A minibinder against a bacterial cyclic nucleotide-binding protein

The target is a cyclic nucleotide-binding protein from bacteria. Its site is a mostly helical surface, where nonpolar and aromatic side chains lie among several charged ones, and the binder is a helical miniprotein of 70 residues. Every structure and outcome here is a computed prediction, not a laboratory measurement.

Target sequence: MSRSRIAGLQRTPMFGAVSDQTLEFLLDRVDRREVKAGDYFFREGETGNSAYLLESGEASVLKDWCGQVHRLRGLSTGDCFGEVALLDLGKRSASIRADVDSDAIEIRAKDLHALVKRDPEQFALIYMNLGRELSRRLREADERLFRAHFEDHASLDGYAFEASKL

Starting binder: SVFEMFPEILKNLKKYTVEDLEEKIKEVKEMIKEYEENGGSEVDILYLKAMFMVLEAVRDRKREEEALAQ

Folding the sequences together gives this model.
Amino acid sequence: MSRSRIAGLQRTPMFGAVSDQTLEFLLDRVDRREVKAGDYFFREGETGNSAYLLESGEASVLKDWCGQVHRLRGLSTGDCFGEVALLDLGKRSASIRADVDSDAIEIRAKDLHALVKRDPEQFALIYMNLGRELSRRLREADERLFRAHFEDHASLDGYAFEASKL
Amino acid sequence: SVFEMFPEILKNLKKYTVEDLEEKIKEVKEMIKEYEENGGSEVDILYLKAMFMVLEAVRDRKREEEALAQ
């Protein structure tokens, strides 16, 4: 296992302050997902039990609304996605499409379950990191809605996209 | 807050008996149900579910240790 790869992962929001031993344990168990440009990591509505961390490439978060596909945001190296499946909340709320050839680490709920038995404090740290990232995304979404409201003064429709759908 | 509960539980894990852990597991499970039914924040539900998994894993380990010591 490369020390450079582990150090890089420790700089991502999901794995901040996570120990070398914990990352080695996880990386021995997880799968690598390679997705070619234009293909999908998963589609909206699919049942999933995995989160992903993008190690290389770029992807788009897409949602189908009224028969039209909308791009909600971009994903770049170091971003995690699909983490809602780790909460056992069922179906994917959006599609994730690779914009270029991309590689990700696939972390299934059972991989984290194995960690909780080995080192519950490191398990807790990963989930606290995920919670912080979700909270940050919620604040950014609220701030965009706030700015749009004051700049437009007329638009109340921007409130339709809540972070709770993630 | 629920976020602050997680570090407190972690700090006290070694001190909890199996009976203490059973009580905490029941309490957190009831909180999860309450938050899900009353539209609680997804971040709080994330923390509660993670807390539940930690408590269960430690309870199960302590039960195994007690059984082997007999």

At the outset, the binder's third helix supplies most of the interface, running from Val43, against target Gly131 and Leu134, to Val58, against target Pro120. Its first helix adds Phe3, Phe6 and Leu10. Each variant is made from, and compared with, the best design so far, called the working design.

The V43E variant is examined for binding, and the predicted result is a loss relative to the starting design. Binder Val43 rests on target Gly131 and Leu134, whereas the glutamate variant cannot be placed reliably. A carboxylate probably gains too little on this nonpolar patch to repay the cost of shedding water.

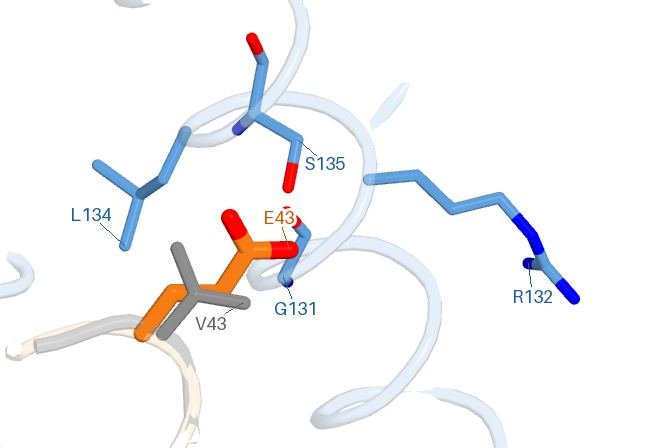
V43E laid onto the earlier pose, with the old side chain gray, the new one orange, and target Gly131, Arg132, Leu134 and Ser135 blue. In every panel, a dashed line is a polar contact in that particular model; the description keeps to bonds found in a majority of the models.

With E36K/Y47L/E64K, predicted binding improves greatly. In the binder's second helix, Lys36 forms a salt bridge with target Asp88, where the like-charged glutamate had no lasting contact. Binder Tyr47 lay against target Met128 and Gly131, while the smaller leucine only grazes these and Tyr127. Position 64 stays free of the target. Binder Phe3 and Ala50 also gain contacts with target Gly131 and Phe123, respectively. Better charge pairing and closer seating may both contribute, but no single mutation can be credited. This variant becomes the working design.

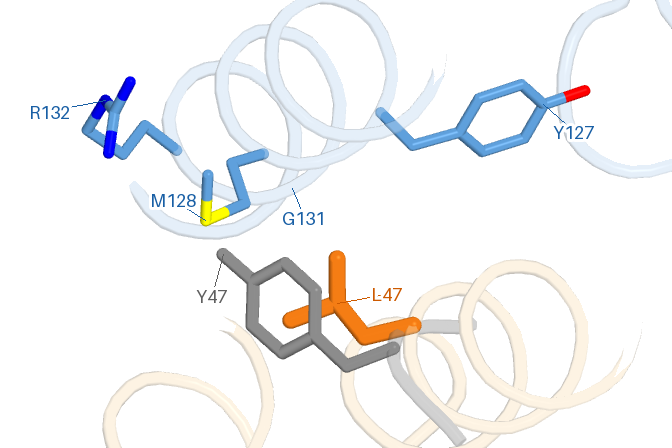
Y47L beside target Tyr127, Met128, Gly131 and Arg132.

The L47S variant looks, in prediction, like a much worse binder than the working design. Serine gives up the leucine's light contacts with target Tyr127, Met128 and Gly131. Binder Val43 also loses target Gly131, although binder Phe3 gains Met128. The leucine may matter as nonpolar filling, and serine is also less favorable in a helix.

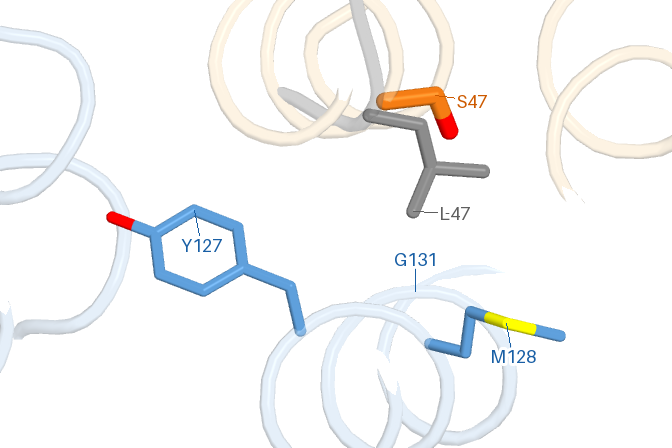
L47S beside target Tyr127, Met128 and Gly131.

The M53E substitution sharply reduces predicted affinity. Binder Met53, in the third helix, lies against target His113, Val116 and Phe123. Glutamate keeps Phe123 and hydrogen-bonds to His113, but loses Val116. The new bond presumably fails to offset the partial burial of a negative charge.

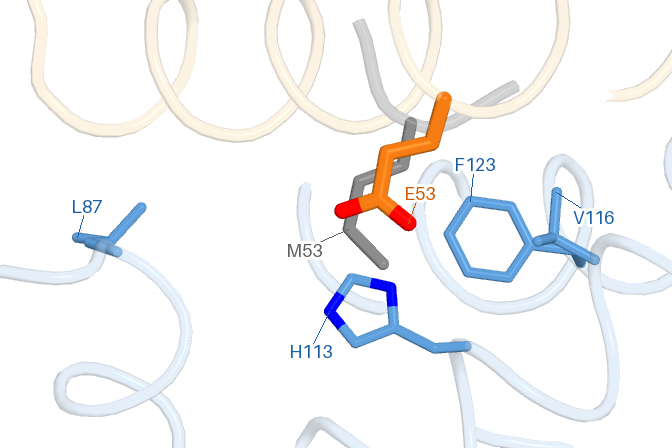
M53E among target Leu87, His113, Val116 and Phe123.

For E42I, the computed result is a gain in binding over the working design. Binder Glu42, early in the third helix, has no stable partner, whereas isoleucine reaches Leu166 in a target loop. This appears to extend the hydrophobic interface, and the mutation is carried forward.

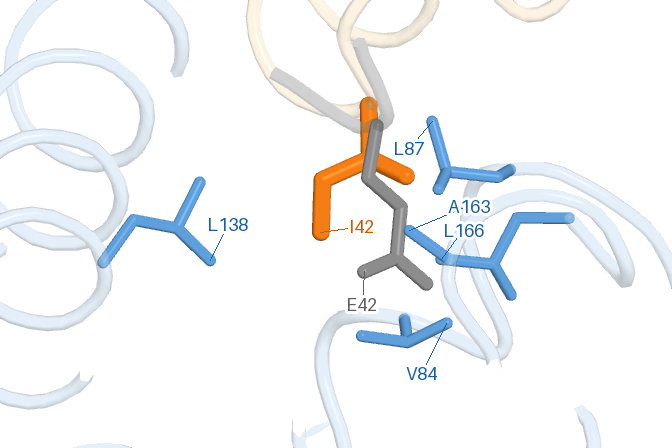
E42I near target Leu87, Leu138, Ala163 and Leu166.

With F3S, predicted binding holds steady. Binder Phe3 leans on target Gly131 and Arg132, and serine keeps neither contact, which suggests that the ring contributes little. The working design retains Phe3.

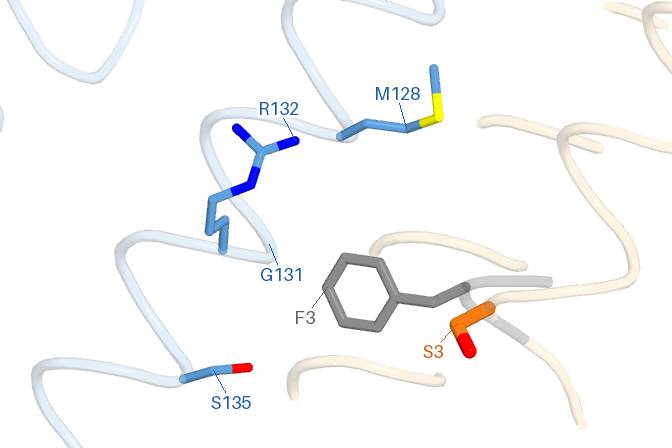
F3S near target Met128, Gly131, Arg132 and Ser135.

The L10N/V54Q/A57L variant is modelled as a far poorer binder than the working design. Beforehand, binder Leu10 meets target Ala124, Val54 meets target Pro120 and Phe123, and Ala57 meets target Val116. Afterward, no dependable arrangement emerges. Polar amides at nonpolar contacts, added bulk at position 57, or both could be responsible.

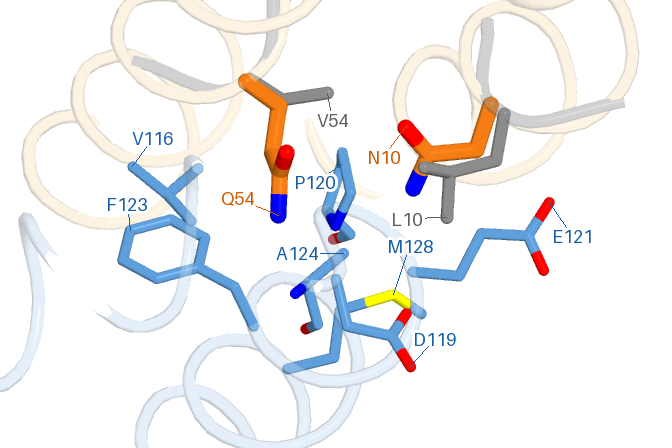
V54Q and L10N laid onto the earlier pose, near target Val116, Pro120, Phe123 and Ala124.

Together, the P7I/V43S/R61V substitutions reduce expected affinity. Binder Ile7 touches target Met128, as proline did. Ser43 trades the valine's packing against target Gly131 and Leu134 for a backbone hydrogen bond with target Ser135. Val61 rests on target Val116 and Lys117, but lacks the arginine's hydrogen bond to the Lys117 backbone. The whole binder shifts: its first helix makes new contacts with target Pro120, Leu125 and Met128, while its Phe3, Phe6 and Leu46 lose target Gly131, Ala124 and Leu87, respectively. So broad a rearrangement cannot be assigned to one mutation.

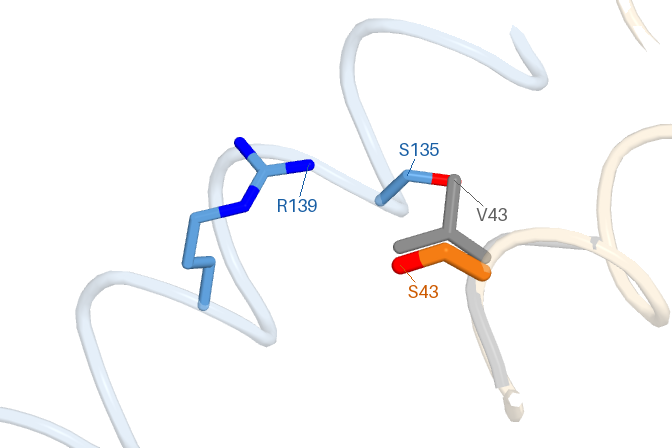
V43S near target Ser135 and Arg139, with the old binder laid onto the new pose.

When binding is computed for K36R/L47Q/K49V, the result is a large loss. In the working design, binder Lys36 now only brushes target Asp88, and it is binder Lys49 that forms the salt bridge while lying against target Leu87. Val49 does neither. Gln47 exchanges the leucine's contact with target Met128 for a faint one with Gly131, and binder Phe3 leaves target Gly131 and Arg132. A hydrogen bond from Arg36 to the backbone of target Leu87 apparently cannot compensate.

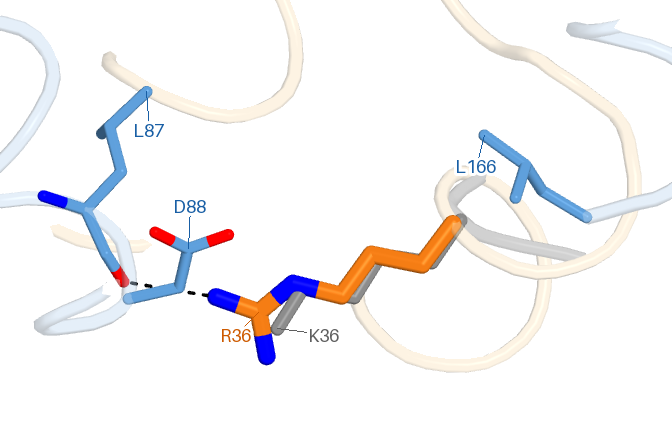
K36R near target Leu87, Asp88 and Leu166.

With A50M, modelled binding weakens greatly. Binder Ala50, midway along the third helix's contact face, sits against target Phe123 and Tyr127. Methionine keeps both and adds Ala124, but binder Phe6 loses target Ala124 and Met128. The longer side chain probably needs more room than this spot offers.

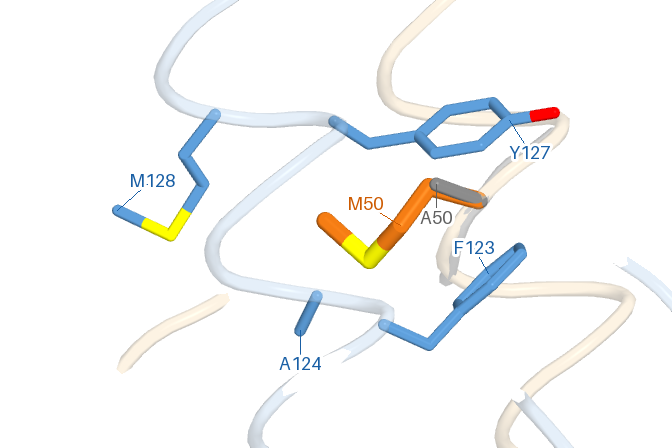
A50M among target Phe123, Ala124, Tyr127 and Met128.

The F6I/L47K/M53Y variant looks like a much weaker binder in the prediction. It alters binder contacts with target Ala124 and Met128 (Phe6), Met128 again (Leu47), and His113, Val116 and Phe123 (Met53), and its placement becomes uncertain. A lost ring, a charge beside nonpolar surface and a bulky tyrosine are all plausible causes.

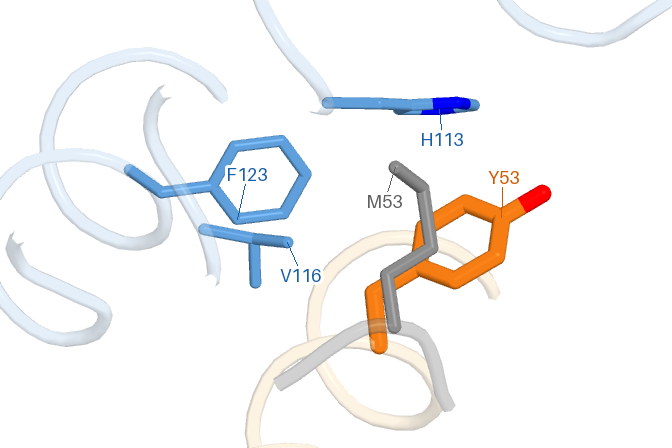
M53Y beside target His113, Val116 and Phe123.

The L10F/I42V/L46V substitutions greatly lower predicted affinity. Binder Phe10 keeps target Ala124 and adds Glu121, and Val46 retains the leucine's partners, target Leu87 and Tyr127. However, Val42 no longer reaches target Leu166, and binder Leu47 loses target Met128. The shorter side chains may loosen the packing, though the larger ring could also disturb it.

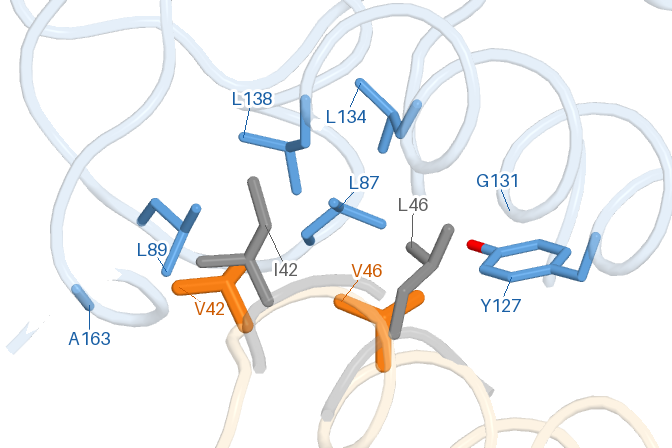
L46V and I42V near target Leu87, Tyr127, Leu134 and Leu138.

For A50I, the predicted result is a large loss of binding. Isoleucine adds target Leu87 to the alanine's contacts with Phe123 and Tyr127, yet binder Leu46, Val54 and Ala57 lose target Tyr127, Pro120 and Val116, respectively. The branched side chain seems to prop the helix away from the surface.

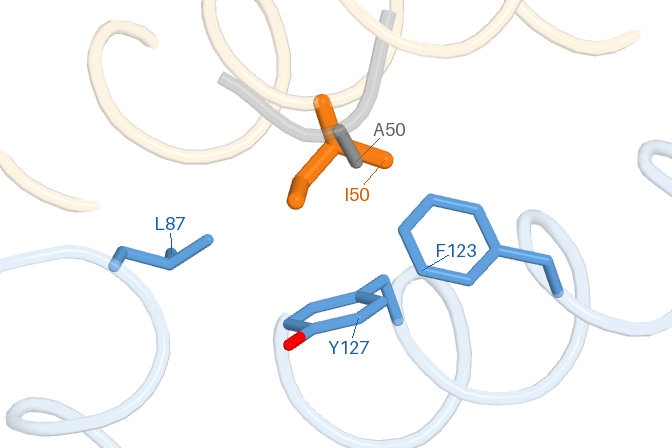
A50I beside target Leu87, Phe123 and Tyr127.

With M53Q, computed binding is about unchanged. Glutamine keeps target Phe123 but gives up His113 and Val116. Since the similarly shaped glutamate fares so much worse, charge is a likelier explanation for that loss than missing methionine contacts. The working design keeps Met53.

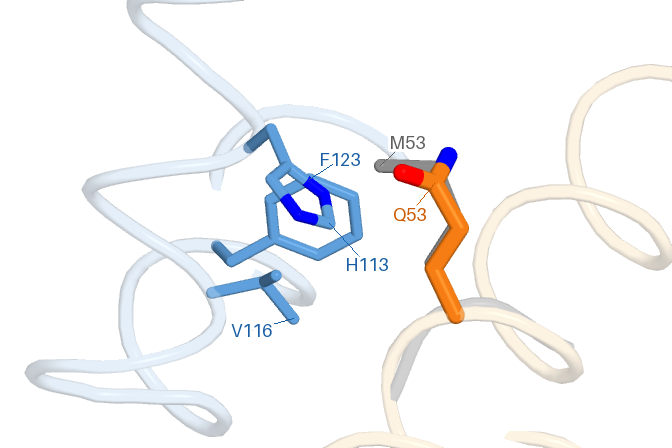
M53Q beside target His113, Val116 and Phe123.

The R61H variant is predicted to be a far worse binder than the working design. Binder Arg61, late in the third helix, donates a hydrogen bond to the backbone of target Lys117, and with histidine no convincing complex forms. The shorter side chain probably cannot span that distance.

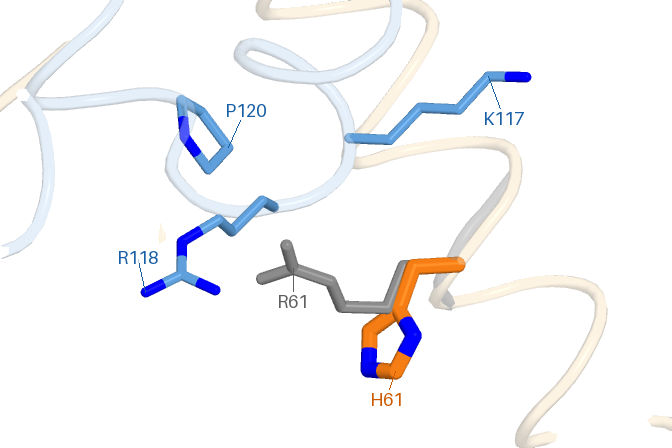
R61H laid onto the earlier pose, near target Lys117, Arg118 and Pro120.

The A50L substitution strongly reduces expected affinity. Where alanine fits against target Phe123 and Tyr127, leucine leaves the binder without a well-defined position. Like methionine and isoleucine, it is hydrophobic enough for these rings but apparently too large.

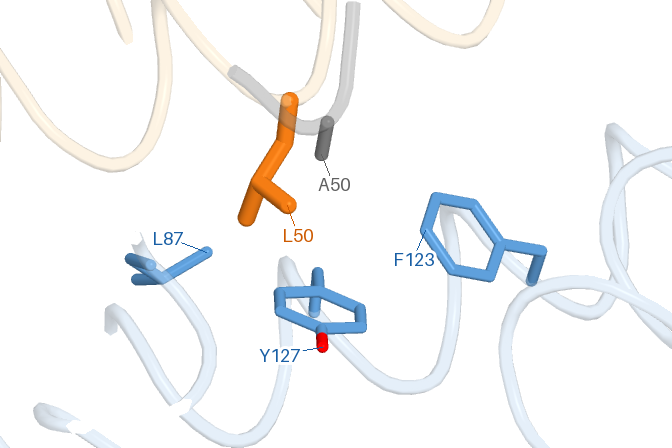
A50L beside target Leu87, Phe123 and Tyr127.

The best design overall is E36K/E42I/Y47L/E64K. Its interface is modelled with confidence, and it is predicted to bind far better than the starting design.

Final binder: SVFEMFPEILKNLKKYTVEDLEEKIKEVKEMIKEYKENGGSIVDILLLKAMFMVLEAVRDRKRKEEALAQ

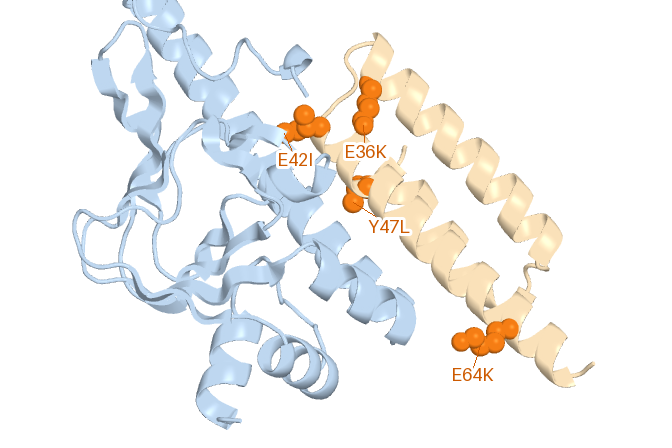
The final complex, with the target pale blue, the binder pale orange and the side chains of E36K/E42I/Y47L/E64K as orange spheres.

Against this target, the predictions favor a closely seated helix with a nonpolar face. The clearest preferences on the binder are a small alanine at 50 against target Phe123 and Tyr127, isoleucine at 42 reaching target Leu166, valine at 43 over target Gly131 and Leu134, and leucine at 47 beside target Met128. Binder Leu10, Leu46, Val54 and Ala57 appear worth keeping, though they are changed only in combinations. Position 53 accepts methionine or neutral glutamine, and the ring at position 3 seems dispensable.

Around that face, the predictions favor binder Arg61 bonding to the backbone of target Lys117 and, less certainly, lysines at 36 and 49 near target Asp88. They disfavor glutamate at 43 or 53, serine at 47, histidine at 61 and bulk at 50, where an extra local contact can cost the fit of the surrounding interface.